# Side-chain changes in a nanobody directed at ribosomal protein L29

The site on 50S ribosomal protein L29 from Bacillus weihaiensis posed a problem of mixed chemistry. Its helices placed aliphatic side chains beside acidic and basic ones, next to an N-terminal stretch rich in small polar residues. A binder had to cover the nonpolar surface while accommodating both kinds of charge.

Target sequence: MSYSSIEIKDMNLVSLVELKRRIQVDLAKVDLRLEETPRDSILVSRRSQLAKLYAEVSREQHRRKLVRENVN

Starting nanobody: QVQLVESGGGLVQAGGSLRLSCAASGSISGDNVMGWYRQAPGKERELVAAISRRGLTEYADSVKGRFTISRDNAKNTVYLQMNSLKPEDTAVYYCNFHSISIRGGRVIISFYWGKGTPVTVSS

A model of the two together, with the target as the first chain:
């Protein structure tokens, strides 16, 4: 029995898709709350962090697509 | 913590079938992905199949069309139905579980392996 932490680059494809979906859900929730309190600095910071994470996951997905196509 | 128990491995002739099971217990909540990896002697561990709680699946090219992954969310159990087995499928099969969450803009991944269940396919 064991466990370990892994980086985005080591996640399987199903896990990357599920992570991206979760980020999109969280972004939508933060955006709704920001409509009510637009100057909440905690929400603004959280939105920025989620957007950066979304970009990181998207870059990894695109990297894998490019590697797969170049191998062939 | 999460504990994983695999079962269903064994010896089978080429062309035969086996069904692997892996039950997860412990602190199980939220989004998670379960799957199967395998490692043959002298080779690297490779993904065989993965499945999310929502039923999204992924298969290695070498097993696509022959293996089917499924899960029972109520029992936190993942299954691998292996049909049309070949000697090349001989390996130790490892159950994998990981949960995915986001806290404070950080990804938190709890990642677990089973002890493995050996599968031998004779020609």
């Amino acid at each position: 029995m064991s466990y370990s932490s892994i980086e985005i680059k080591d996640m399987n494809l199903v896990s990357l898709v599920e992570l991206k979906r979760r980020i999109q859900v969280d972004l939508a929730k933060v955006d709704l709350r920001l409509e009510e309190t637009p100057r909440d600095s905690i929400l603004v910071s959280r939105r920025s962090q989620l957007a950066k994470l979304y970009a990181e996951v998207s870059r990894e997905q695109h990297r894998r697509k490019l590697v797969r196509e170049n191998v062939n | 913590q999460v504990q994983l128990v695999e079962s269903g491995g064994g010896l089978v002739q080429a062309g035969g079938s086996l069904r692997l099971s892996c039950a997860a217990s412990g602190s199980i909540s939220g989004d998670n992905v379960m799957g199967w990896y395998r490692q043959a002697p002298g080779k690297e561990r490779e993904l065989v199949a993965a499945i999310s709680r929502r039923g999204l699946t992924e298969y290695a090219d070498s097993v696509k069309g022959r293996f089917t992954i499924s899960r029972d969310n109520a029992k936190n159990t993942v299954y691998l139905q292996m049909n049309s087995l070949k000697p090349e499928d001989t390996a130790v099969y490892y159950c994998n579980f990981h949960s995915i969450s986001i806290r404070g803009g950080r990804v938190i991944i709890s990642f677990y392996w089973g002890k493995g269940t050996p599968v031998t396919v004779s020609s």

Residues were numbered sequentially along each chain, not by an antibody scheme. All structures and effects on binding were computed, and none was measured. Each round changed the template, meaning the best design up to that point.

## 1. R54D

Binder R54, in CDR2, formed a salt bridge with target E18 and lay against the like-charged R21. Placed in the template, R54D left predicted binding about where it was. The nanobody adopted a different pose, with D54 only grazing target V17. Relief of repulsion may have offset the lost bridge, but the shifted pose made this uncertain. The change was not kept.

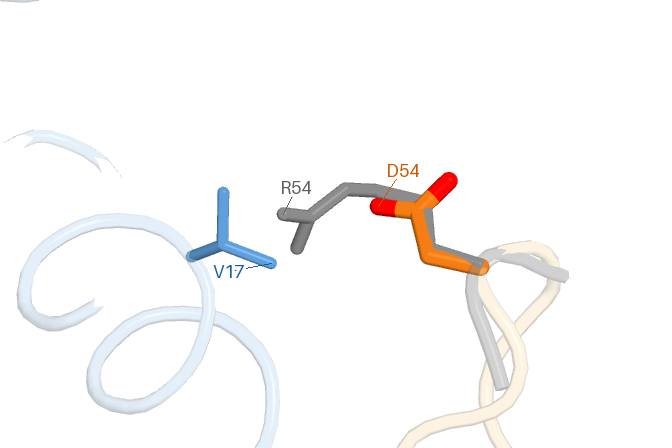
R54D near target V17, with the old binder laid onto the new pose; in close-ups the old side chain is gray, the new one orange and target residues blue. These views use one predicted model apiece and draw its polar contacts as dashes; some don't hold up in repeat predictions, and the text doesn't count them.

## 2. D31Q, S52N, I102W and Y112W

Binder D31 (CDR1) paired with target R21, and S52 (CDR2) rested on E18. In CDR3, I102 contacted target R22, I23 and L50, while Y112 skimmed S2. Predicted binding deteriorated against the template, and the variant could not be placed reliably. The lost charge pair or crowding by tryptophan may have contributed, but no change was isolated.

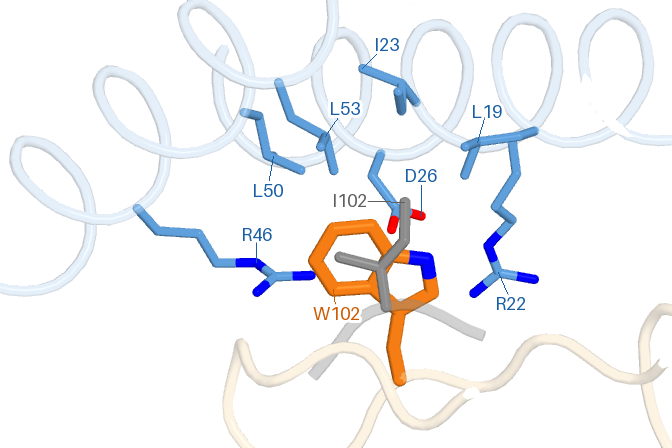
I102W laid onto the earlier design's pose, near target R22, I23 and L50.

## 3. E58Q

Binder E58, in CDR2, lay against target L13 and hydrogen-bonded to the backbone of L13 and V14. In the E58Q variant, predicted recognition of the target roughly equalled that of the template, which was retained. Glutamine preserved the contact and hydrogen bond with L13, though not the bond to V14. Negative charge therefore seemed dispensable here.

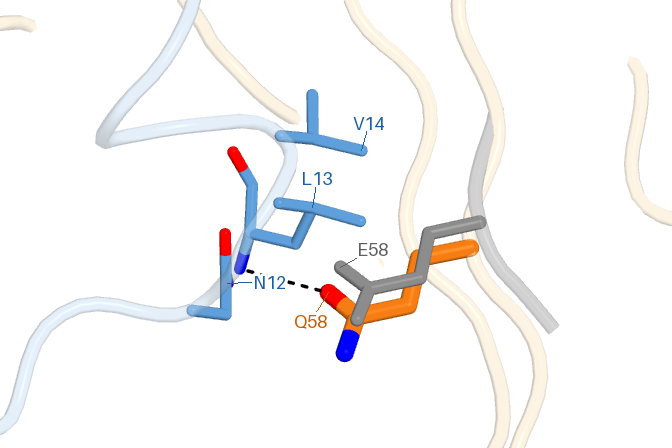
E58Q beside target N12, L13 and V14.

## 4. I100L, G105T, V107T and I109T

These changes all lay in CDR3. Binder I100 contacted target M11, S15 and L19, V107 met L53, I109 met I6 and M11, and G105 brushed R46 and Q49. Predicted affinity went down, and no dependable pose emerged. Threonine hydroxyls plausibly suited the nonpolar surface poorly, although the individual effects could not be separated.

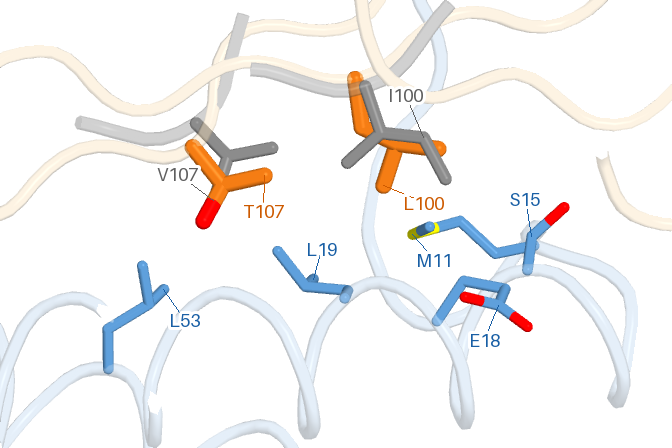
I100L and V107T laid onto the earlier design's pose, near target M11, L19 and L53.

## 5. E58V, I102D, F111Q and Y112Q

Binder E58 bonded to the target backbone, I102 lay among target R22, I23 and L50, and CDR3 residues F111 and Y112 were marginally in contact with S2. Together, the changes hurt predicted binding and left the pose unresolved. Valine could not make glutamate's side-chain hydrogen bonds, and aspartate would have brought charge to a largely aliphatic patch. Either could have mattered.

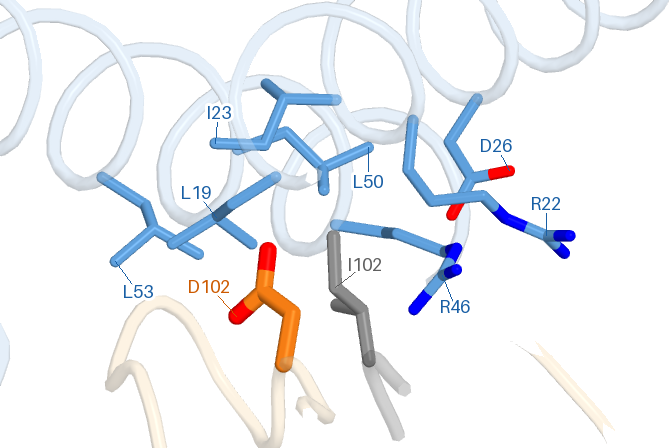
I102D laid onto the earlier design's pose, near target R22, I23 and L50.

## 6. D31K

This change reversed the charge of binder D31, the salt-bridge partner of target R21. In the template, it shifted predicted binding sharply for the worse. No reliable complex was obtained. The likely cause was that an attraction had been replaced by repulsion from target R21 and neighbouring R22.

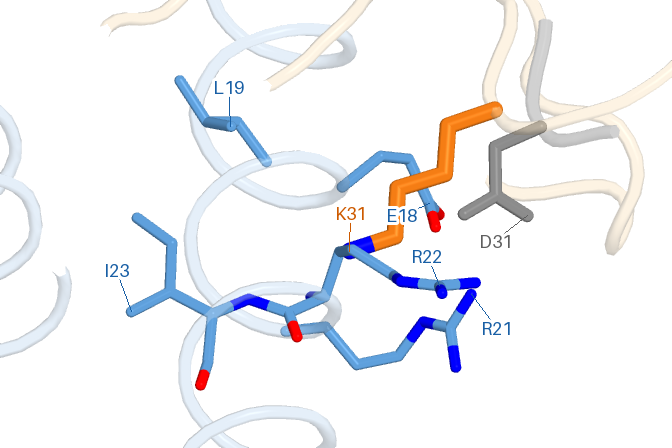
D31K laid onto the earlier design's pose, near target E18, R21 and R22.

## 7. E58L

Leucine replaced binder E58, which touched target L13 and bonded to the backbone of L13 and V14. Modelled binding deteriorated relative to the template, and the pose became uncertain. Since glutamine had been tolerated and the set containing valine had not, this position probably needed a polar tip able to hydrogen-bond to the target backbone.

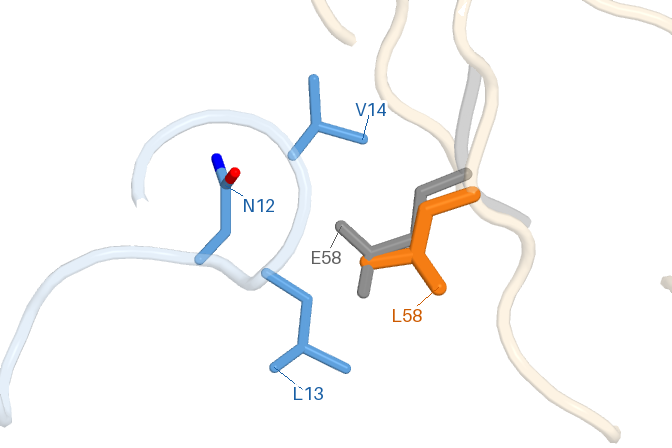
E58L beside target N12, L13 and V14.

## 8. G105M

Binder G105 made only glancing contact with target R46 and Q49. In the G105M variant, computed recognition stayed close to that of the template. Methionine lay against target Q49 and K52, but covering these flexible polar side chains apparently added little. Glycine was retained.

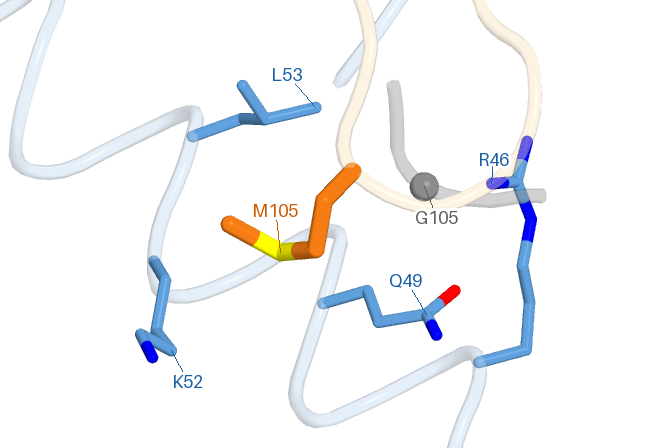
G105M near target R46, Q49, K52 and L53.

## 9. R54V

Valine replaced binder R54, which bridged to target E18 and leaned on R21. The affinity prediction fell, and the binder had no well-defined placement. A short nonpolar group may have suited these charged neighbours poorly. Loss of the bridge was not a sufficient explanation, because aspartate had also lacked it.

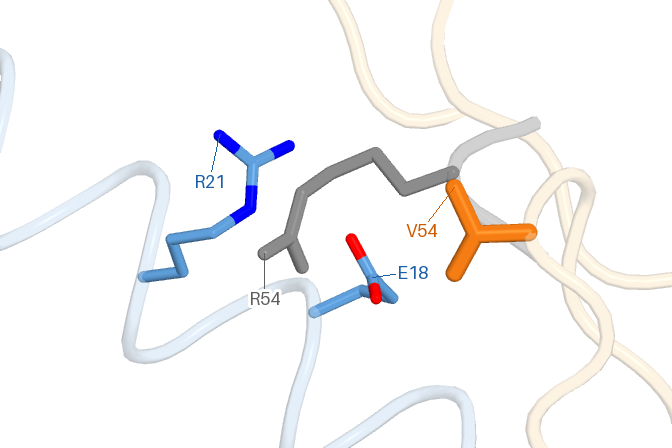
R54V near target E18 and R21.

## 10. G104L

Binder G104, in CDR3, just reached target R46. G104L made no appreciable difference to predicted binding and was not kept. Leucine only brushed target Q49, suggesting that this part of the loop had little surface to bury.

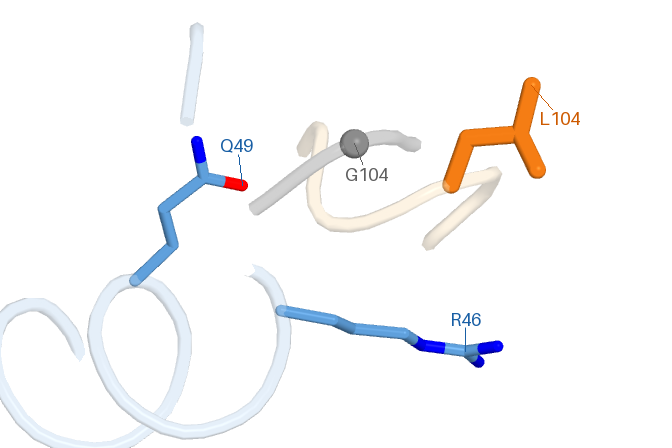
G104L near target R46 and Q49.

## 11. H98N

Binder H98, in CDR3, pressed against target S15 and hydrogen-bonded to it. Placed in the template, H98N shifted predicted binding favorably. Asparagine kept the hydrogen bond without the ring's close packing, so the smaller amide may have met the same polar need with less crowding. This variant became the template.

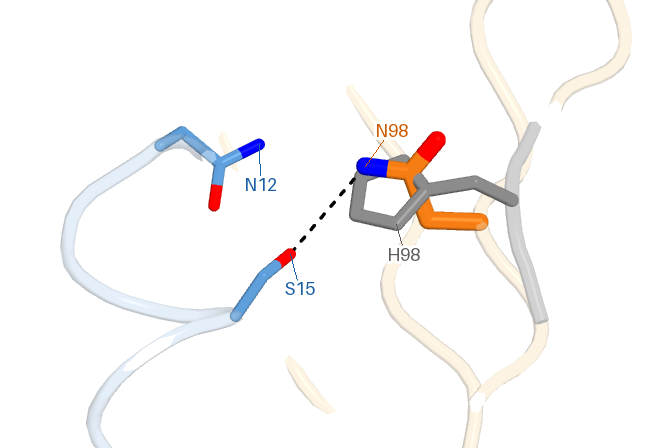
H98N near target N12 and S15.

## 12. R54Y

In the new template, binder R54 still lay against the like-charged target R21 but no longer bridged to E18. With R54Y, predicted binding held about steady. Tyrosine settled against target E18, while binder I100 gained contact with E18 and I102 with D26. The contacts did not explain why aspartate and tyrosine were tolerated and valine was not, though polarity may have helped. Arginine stayed.

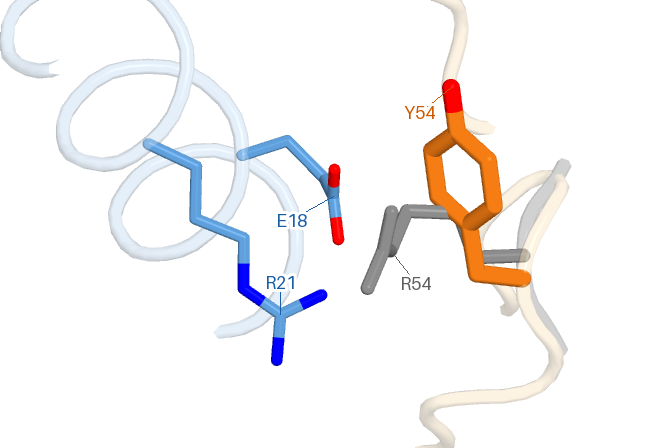
R54Y near target E18 and R21.

## 13. R106N

Binder R106, in CDR3, made faint contact with target S2. In the R106N variant, predicted recognition improved over the template. Asparagine sat more closely against S2, binder I100 gained contact with target E18, and F111 gained M11. Meanwhile, binder S52 lost a hydrogen bond to target E18, and V107 lost contact with L19. The shorter, neutral side chain may have let the loop settle differently. The change was carried forward.

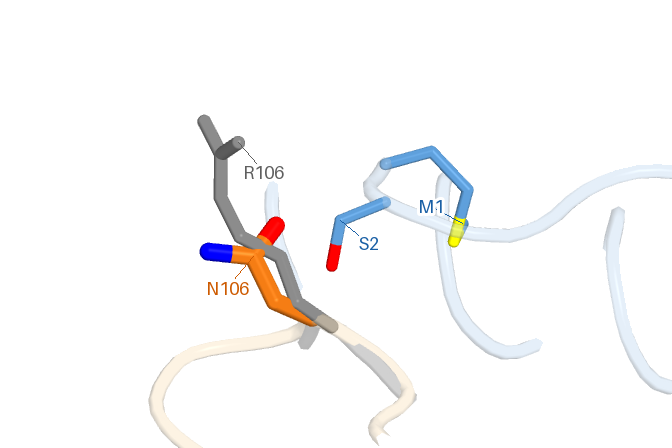
R106N near target M1 and S2.

## 14. I109V

Binder I109 now rested on target M11. With I109V, predicted affinity was essentially flat. Valine contacted target Y3, M11 and L19, and binder I100 gained R22. A slightly smaller branched side chain thus appeared to fit, but the wider contacts brought no clear advantage, and the template was unchanged.

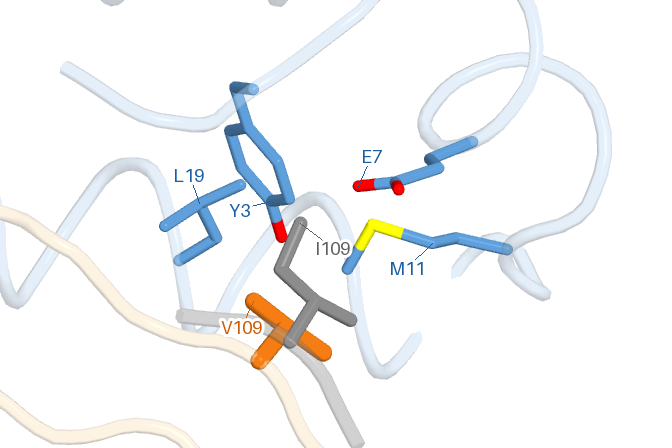
I109V near target Y3, M11 and L19.

## 15. V107L, I109V, S110D and F111S

Binder V107 contacted target Y3 and L53 and made a backbone hydrogen bond to S2. Binder I109 and F111 both touched target M11, while S110 had no persistent partner. Together, these CDR3 changes helped predicted binding, and the variant became the template.

Binder L107 lay against target L19, R22, I23 and L53, and V109 against I6, M11 and L19. Binder D110 and Y112 met target Y3, S111 met I6, and I100 gained R22, while I102 lost R22 and N106 lost S2. Backbone-to-backbone hydrogen bonds joined binder V109, S111 and W113 to target I6, S4 and S2, respectively.

This alternating pattern suggested strand pairing with the target's N-terminus, which, along with the aliphatic packing, probably accounted for the gain. No single change could be credited, and I109V alone had been neutral.

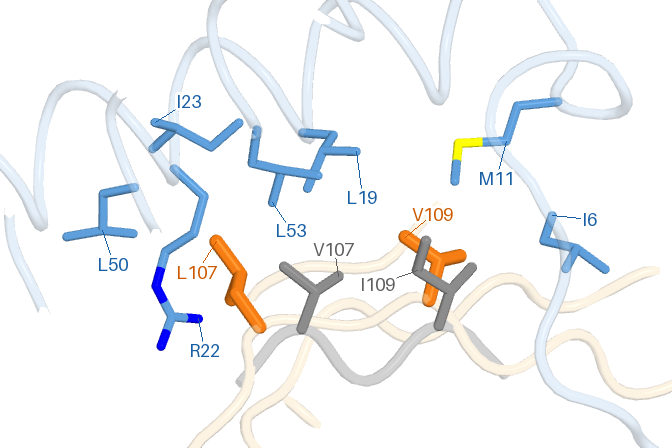
V107L and I109V among target I6, M11, L19, R22, I23 and L53.

## 16. S111R

Binder S111 touched target I6 and shared a backbone hydrogen bond with S4. Placed in the template, S111R shifted predicted binding unfavorably and was dropped. Arginine kept both interactions and added a hydrogen bond to the backbone of target D10, so the contacts did not explain the decline. Confining a long, charged side chain may have carried a cost.

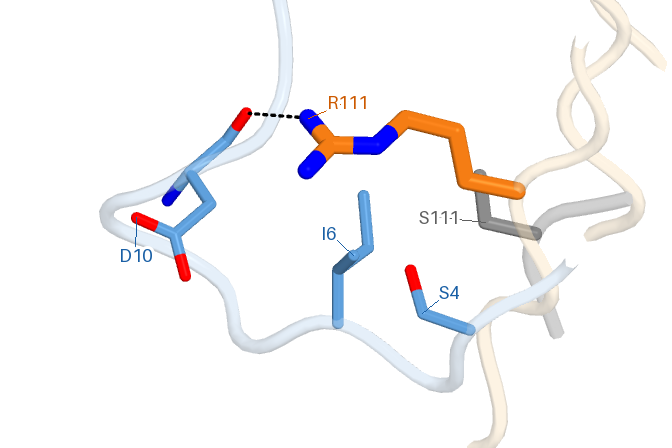
S111R near target S4, I6 and D10.

## 17. A50L, I51W, S52Y and Y112H

In CDR2, binder A50 contacted target V14, I51 grazed it, and S52 rested on E18. Binder Y112 lay against target Y3. Predicted binding deteriorated severely against the template, and no trustworthy pose remained. Enlarging consecutive CDR2 residues may have crowded the target helix, but an effect of Y112H could not be excluded.

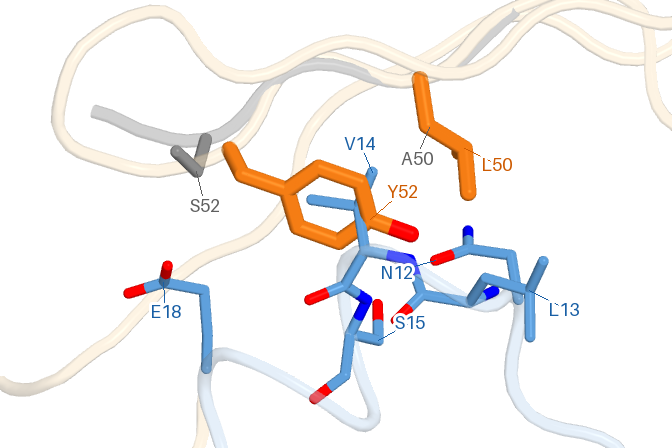
S52Y and A50L laid onto the earlier design's pose, near target V14, S15 and E18.

## The best design and what the target favored

The best design came from round 15 and carried H98N, R106N, V107L, I109V, S110D and F111S. Its predicted binding was far better than that of the starting nanobody, and its interface was modelled with confidence.

Final sequence: QVQLVESGGGLVQAGGSLRLSCAASGSISGDNVMGWYRQAPGKERELVAAISRRGLTEYADSVKGRFTISRDNAKNTVYLQMNSLKPEDTAVYYCNFNSISIRGGNLIVDSYWGKGTPVTVSS

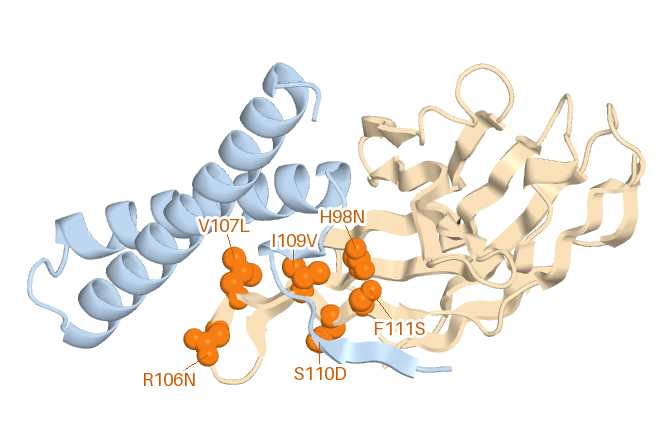
The final complex, with the target pale blue, the binder pale orange and side chains that differ from the start shown as orange spheres.

The predictions favored aliphatic side chains at binder positions 100, 107 and 109, covering the target surface around I6, M11, L19, I23 and L53. They also favored a CDR3 and adjoining framework that paired with the backbone of target S2, S4 and I6. In that stretch, serine was preferred to arginine at binder position 111, and asparagine was preferred to arginine at nearby 106.

Among polar contacts, the predictions favored a small amide at binder position 98 for target S15, and glutamate or glutamine at 58 for the backbone around target L13. Aspartate suited binder position 31, facing the target's arginines; its partner was R21 at the start and R22 in the final model. Binder V33, A50 and L56 covered target V14.

The clearest changes to avoid were lysine at binder position 31, leucine at 58 and valine at 54. Grouped changes also argued, less specifically, against bulk at 50 to 52 and polar replacements of the aliphatic CDR3 residues. Larger nonpolar side chains at 104 or 105 brought no predicted benefit.